# A minibinder for the PLAT domain of human hydroperoxide isomerase ALOXE3

Target sequence: AVYRLCVTTGPYLRAGTLDNISVTLVGTCGESPKQRLDRMGRDFAPGSVQKYKVRCTAELGELLLLRVHKERYAFFRKDSWYCSRICVTEPDGSVSHFPCYQWIEGYCTVELRPGTAR

Starting binder: SEEEENKRYYSLLRQMISVYNEFMNGKVSDATFKTIDRLLREAREMMAYDYAEDFREFVESQLAQ

Computed backbone of the complex, before any changes:
């Protein structure tokens, strides 16, 4: 099963990140693998909207949480990322919205809950 | 504007990553070293001193091997 992510980074000064960003999708029927979000260095620029795939061996059911993992990459010092939201298109075409609207500071894991954002 | 500053700043950082990958893939050339010198100068012009230091330390660590 393929889940498609659309990650929006805020347009603010230095809102992007060079840290490794990974996600885990948590559903009623299981969790996805921890998937690194990497599009060859075009990731998470301020004001960007970027798309990724998370491949699972089986459908996850109703999505309950989205974990965002922010971890060290290469030689760079940790940074701060303003994530606006992550939208997930499920295999059946339905869309789940995960509002964030916060600075994700340093190395951490943030859990996002589904919202009603359109 | 903040948009223009962001573009310059992240372009600089992405180029540093490109140099990192050249070292990791064994594709370092004379042009790589000219690029390193330019990136360090540009980082200082943008007052990105921490990134300039981290980048220089990385390059030095690779040359010591």
């Amino acid at each position: 099963a393929v889940y498609r992510l659309c990650v929006t980074t805020g347009p603010y000064l230095r809102a992007g990140t060079l840290d490794n960003i990974s996600v885990t999708l948590v559903g009623t029927c299981g969790e996805s693998p921890k998937q690194r979000l990497d599009r060859m260095g075009r990731d998470f620029a301020p004001g960007s909207v970027q798309k990724y795939k998370v491949r699972c061996t089986a459908e996850l059911g109703e999505l309950l949480l989205l974990r965002v993992h922010k971890e060290r990459y290469a030689f760079f010092r940790k940074d701060s990322w303003y994530c606006s939201r992550i939208c997930v298109t499920e295999p059946d075409g339905s869309v789940s919205h995960f509002p964030c609207y916060q600075w994700i500071e340093g190395y951490c894991t943030v859990e996002l809950r589904p919202g009603t954002a359109r | 504007s903040e948009e223009e500053e962001n573009k310059r700043y992240y372009s600089l950082l992405r180029q540093m990553i490109s140099v990192y990958n050249e070292f990791m893939n064994g594709k370092v050339s004379d042009a790589t070293f000219k690029t390193i010198d330019r990136l360090l100068r540009e980082a200082r012009e943008m007052m990105a001193y921490d990134y300039a230091e981290d980048f220089r330390e990385f390059v030095e660590s690779q040359l010591a091997q």

All structures and binding outcomes here are computed, not measured.

## Candidate 1: p.Glu2Tyr and p.Asp54Glu

In which direction do these binder changes move binding?

Result: Neither way, by prediction. Tyr2, in the binder's opening loop, rests against target Leu13 as glutamate does. In helix 3, the longer Glu54 preserves aspartate's salt bridge and backbone hydrogen bond to target Arg77, which may explain the tie. The starting design remains the running best.

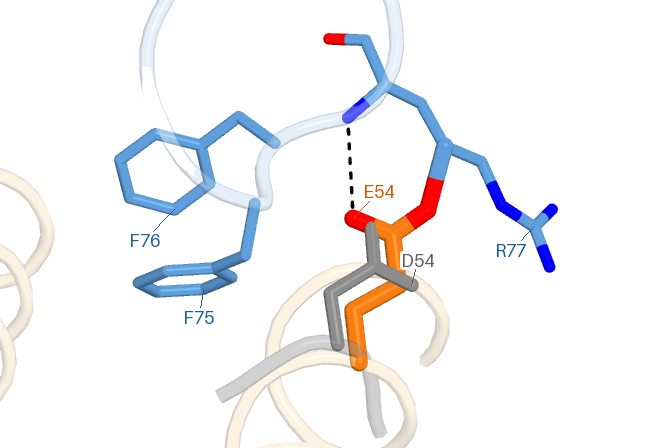
The change p.Asp54Glu beside target Phe75, Phe76 and Arg77, with the old side chain gray, the new one orange and target residues blue. Throughout, dashed lines are the polar contacts of just the one model drawn; the text goes by what most predictions agree on, which may be fewer bonds.

## Candidate 2: p.Lys7Ala, p.Tyr9Phe and p.Ser18Ala

What do these helix 1 changes do to the interaction?

Result: They are predicted to tighten it greatly. Phe9 lacks tyrosine's hydroxyl but still lies against target Arg14, while positions 7 and 18 make no lasting contact before or after. Binder Tyr51 gains a hydrogen bond to target Asp79, and binder Asp50 trades its salt bridge with target Arg77 for contact with Lys78. The alanines may stabilize the helix, but no single change can be credited. All three carry forward.

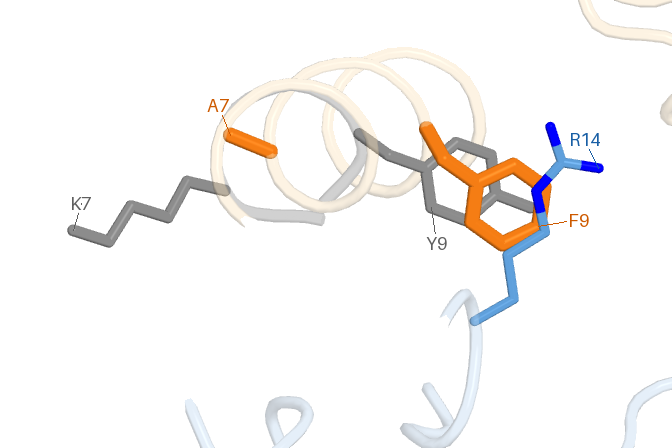
The changes p.Tyr9Phe and p.Lys7Ala, with target Arg14.

## Candidate 3: p.Ile17Val and p.Arg41Ala

Relative to the running best, would this pair raise or lower binding?

Result: Neither; predicted binding stays about level. In helix 1, the smaller Val17 loses target Leu18 but keeps Tyr73 and Phe76, apparently enough hydrophobic contact. Position 41, in helix 2, has no stable target partner either way. Neither change is kept.

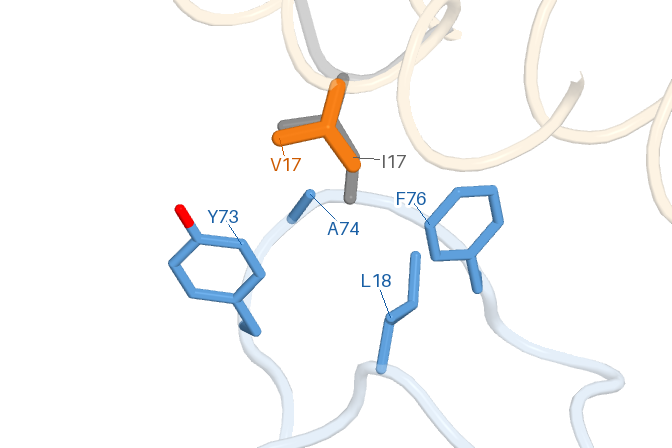
The change p.Ile17Val, with target Leu18, Tyr73 and Phe76.

## Candidate 4: p.Ile17Val and p.Glu22Gln

Would this variant hurt the binder's grip?

Result: No, binding is expected to hold steady. Val17 again gives up target Leu18, and position 22 in helix 1 stays off the interface, charged or neutral. Binder Tyr51 loses its hydrogen bond to target Asp79, suggesting that this bond is dispensable. The running best stands.

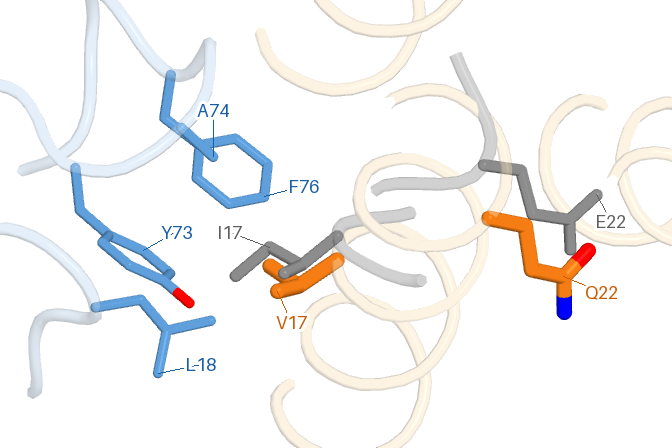
The changes p.Ile17Val and p.Glu22Gln, with target Leu18, Tyr73 and Phe76.

## Candidate 5: p.Phe9Glu, p.Tyr10Met and p.Phe55Met

Which way does binding move with these replacements?

Result: Sharply downward, by prediction. In the running best, Phe9 lies against target Arg14, Tyr10 hydrogen-bonds to the target backbone at Arg14 and Gly16, and Phe55 in helix 3 meets target Phe75. The variant cannot be placed reliably, so its contacts are unknown. Losing broad aromatic surfaces from both helices plausibly hurts, though the blame cannot be divided. All are discarded.

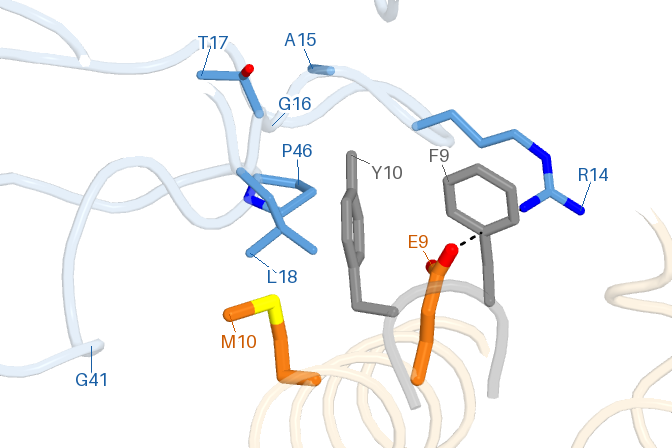
The changes p.Tyr10Met and p.Phe9Glu, with target Arg14, Gly16 and Pro46.

## Candidate 6: p.Tyr51Lys and p.Glu57Trp

What does this helix 3 pair do to the interaction?

Result: It loosens the modelled interaction greatly. Beforehand, Tyr51 contacts target Phe76 and Asp79, and Glu57 forms a salt bridge with target Arg77. No trustworthy arrangement emerges afterward. Adding a positive charge and removing a negative one may suit the target's Arg77 and Lys78 poorly. Neither change is kept.

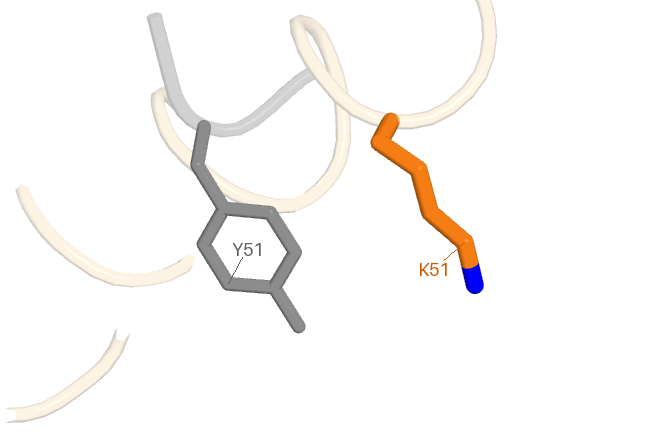
The change p.Tyr51Lys, with the old binder overlaid on the new pose and no target residue near enough to draw.

## Candidate 7: p.Ser1Asn and p.Glu2Tyr

Would these loop changes raise or lower binding?

Result: Raise it, the prediction says. Glu2 only grazes target Pro11 and Leu13, whereas Tyr2 settles against target Tyr12 and Leu13. Position 1 makes no lasting contact in either form. The ring's extra surface may help in this setting, but it is not tested alone, and candidate 1 includes it without a gain. Both changes carry forward.

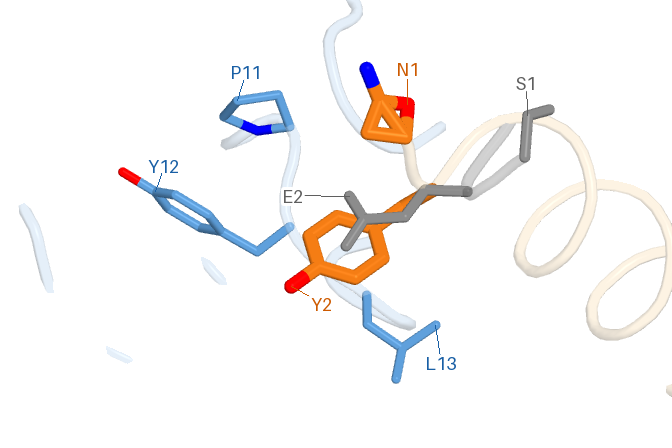
The changes p.Glu2Tyr and p.Ser1Asn, with target Pro11, Tyr12 and Leu13.

## Candidate 8: p.Phe9Tyr and p.Asp54Met

Would this pair hurt the binder's grip?

Result: Yes, predicted binding weakens greatly. Tyr9 retains contact with target Arg14. Met54 touches target Phe76 and Arg77 but loses aspartate's salt bridge to Arg77 and its hydrogen bonds to the backbone of Arg77 and Lys78. Leaving that backbone without its polar partner is a plausible cost, although Tyr9 may contribute. The running best stands.

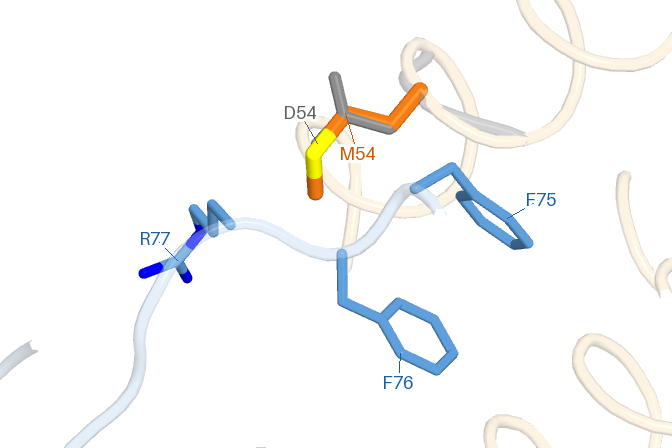
The change p.Asp54Met, with target Phe75, Phe76 and Arg77 and the old binder overlaid on the new pose.

## Candidate 9: p.Phe9Tyr and p.Tyr20Phe

In which direction do these helix 1 swaps send binding?

Result: Steeply downward, as computed. Both rings keep their target partners, Arg14 for position 9 and Ala74 and Phe75 for position 20, so their own contacts do not explain the drop. Elsewhere, binder Leu13 loses target Phe76, and binder Ile17 loses target Tyr73. Tyr9, shared with candidate 8, is a suspect but is not isolated. Both changes are dropped.

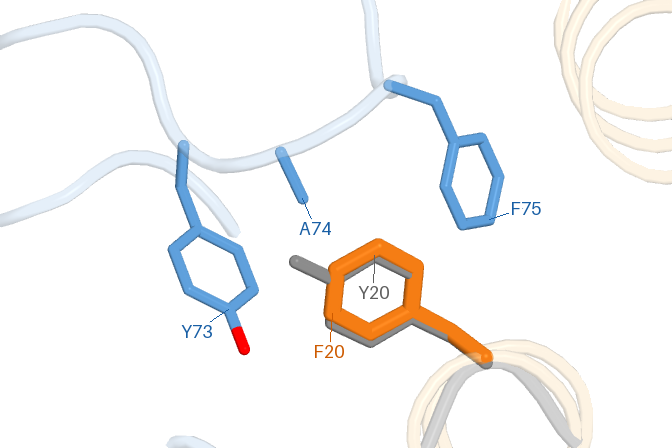
The change p.Tyr20Phe, with target Tyr73, Ala74 and Phe75 and the old binder overlaid on the new pose.

## Candidate 10: p.Asn6Trp and p.Glu57Tyr

What happens to the interaction with these aromatics?

Result: It is predicted to loosen greatly. Asn6, in helix 1, hydrogen-bonds to the target backbone at Tyr12 and Arg14. Trp6 spreads over target residues including Gly16, Leu18 and Pro46 without those bonds, and binder Tyr10 loses its backbone bonds too. Tyr57 forfeits the salt bridge to target Arg77. Added bulk seems a poor substitute for these polar contacts, and neither change is kept.

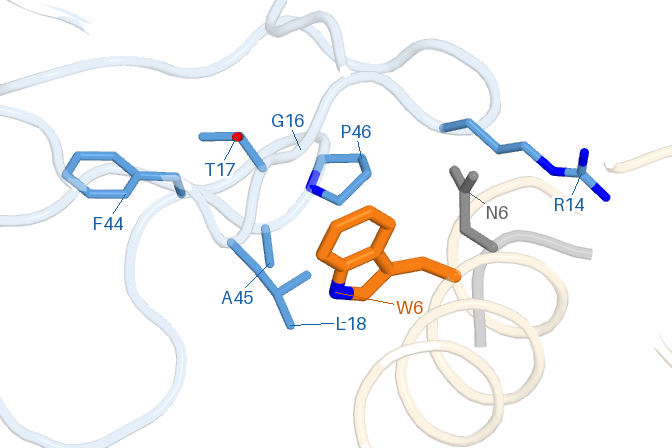
The change p.Asn6Trp, with target Arg14, Gly16, Leu18 and Pro46.

## Candidate 11: p.Arg14Tyr, p.Ile17Val and p.Tyr20Lys

Would this helix 1 trio raise or lower binding?

Result: Neither; computed binding is about the same. Binder Arg14 only brushes target Leu18, while Tyr14 leans on target Leu18 and Arg42. Val17 loses that leucine, and Lys20 loses target Ala74 but keeps Phe75, perhaps through its hydrocarbon stem. Gains and losses may cancel. The running best stands.

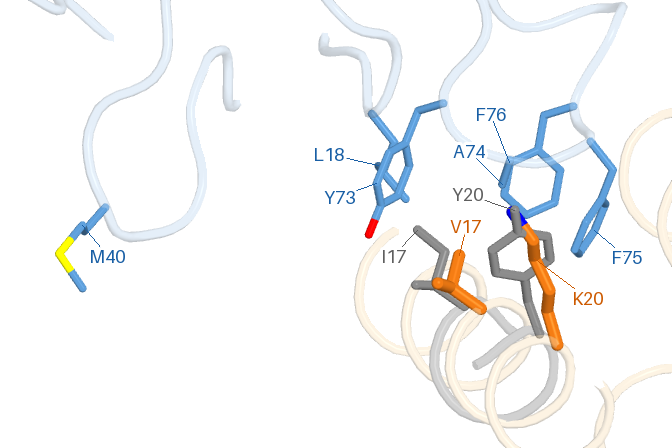
The changes p.Ile17Val and p.Tyr20Lys, with target Leu18, Tyr73, Ala74, Phe75 and Phe76.

## Candidate 12: p.Tyr2Trp and p.Tyr10Glu

Would this variant hurt the binder's grip?

Result: Yes, binding is expected to weaken severely. Trp2 adds contact with target Pro11 and Pro46. Glu10 forms a salt bridge with target Arg42 but abandons tyrosine's packing and backbone bonds at target Arg14 and Gly16. Binder Asn6 also loses its bond to target Tyr12. Together with candidate 5, this suggests that Tyr10 is an anchor, though neither isolates it. Both changes are discarded.

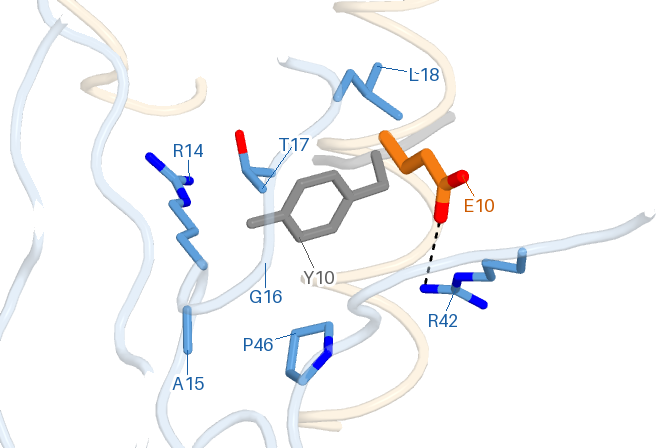
The change p.Tyr10Glu, with target Arg14, Gly16, Arg42 and Pro46.

## Candidate 13: p.Asn21Phe and p.Arg41Ala

Which way does binding move with this pair?

Result: Upward; predicted binding improves. Asn21, in helix 1, has no stable target partner, whereas Phe21 reaches target Tyr73. Position 41 stays off the interface, and candidate 3 includes Ala41 without a gain, so the meeting of aromatic rings is the likelier cause. Binder Glu53 gains a salt bridge to target Lys78 as binder Asp54 loses its bridge to target Arg77. Both changes carry forward.

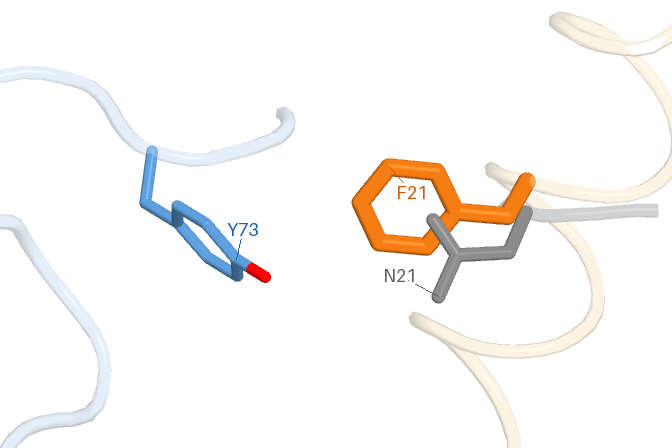
The change p.Asn21Phe, with target Tyr73.

## Candidate 14: p.Ile17Val and p.Asp54Glu

What do these changes do to the interaction?

Result: Nothing notable; the modelled interaction holds. Val17 loses target Leu18 and Tyr73 but retains Phe76. Glu54 preserves the hydrogen bonds to the target backbone at Arg77 and Lys78, suggesting that the carboxylate matters more than side-chain length. Neither change is kept.

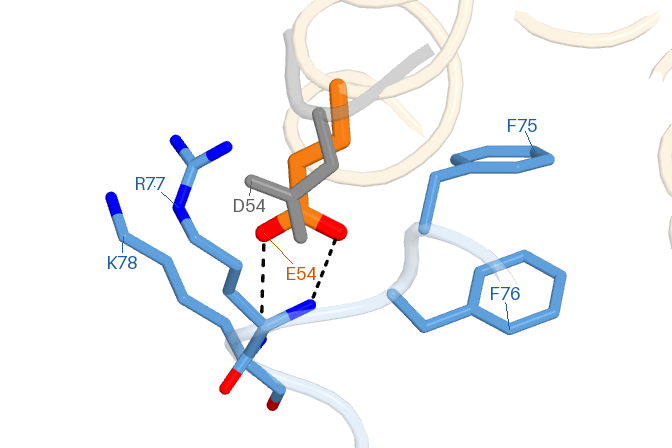
The change p.Asp54Glu, with target Phe75, Phe76, Arg77 and Lys78.

## Candidate 15: p.Tyr2Ile, p.Glu3Gln and p.Ile17Val

Relative to the running best, would these raise or lower binding?

Result: Neither; binding is predicted to stay much the same. Ile2 merely skims target Pro11, Tyr12 and Leu13, so tyrosine's closer fit appears dispensable here. Position 3, in helix 1, stays off the interface, and Val17 again keeps only target Phe76. The running best stands.

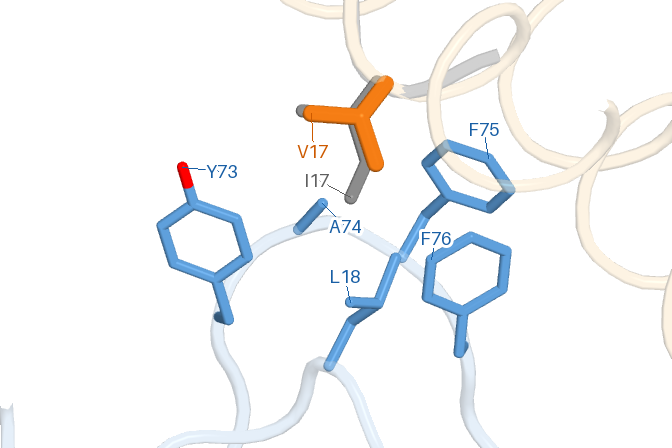
The change p.Ile17Val, with target Leu18, Tyr73 and Phe76.

## What does this target want from a binder?

Candidate 13 is the overall best, with a confidently modelled interface and far better predicted binding than the start. It carries p.Ser1Asn, p.Glu2Tyr, p.Lys7Ala, p.Tyr9Phe, p.Ser18Ala, p.Asn21Phe and p.Arg41Ala.

Final binder: NYEEENARFYSLLRQMIAVYFEFMNGKVSDATFKTIDRLLAEAREMMAYDYAEDFREFVESQLAQ

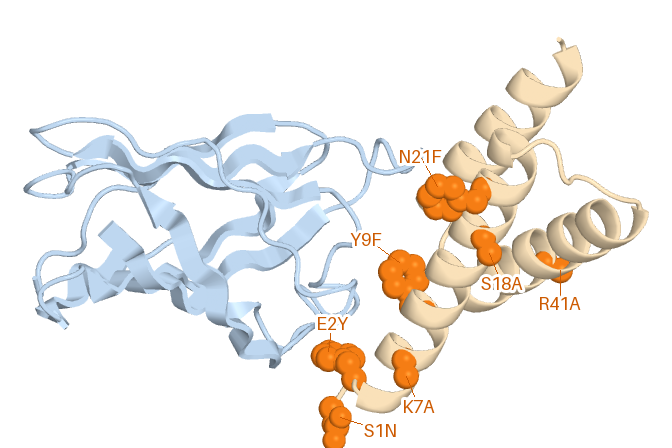
The final complex, with the target pale blue, the binder pale orange and side chains that differ from the start as orange spheres.

The site is mostly loops, and the predictions favor side chains that hydrogen-bond to their backbone: binder Asn6 and Tyr10 for target Tyr12, Arg14 and Gly16, and aspartate or glutamate at binder position 54 for target Arg77 and Lys78.

They also favor hydrophobic cover over target Leu18, Tyr73, Phe75 and Phe76, supplied by binder Leu13, Met16, Ile17, Tyr20, Phe21, Tyr51, Phe55 and Phe58. Phenylalanine appears preferable to tyrosine at binder position 9, while positions 2, 17 and 20 tolerate some variation.

Because the changes come in groups, the warnings are inferences. The predictions argue against bulk at binder position 6, replacing Tyr10, a nonpolar residue at 54, lysine at 51 and losing the acid at 57. Extra packing or a new salt bridge does not appear to make up for lost hydrogen bonds to the target backbone.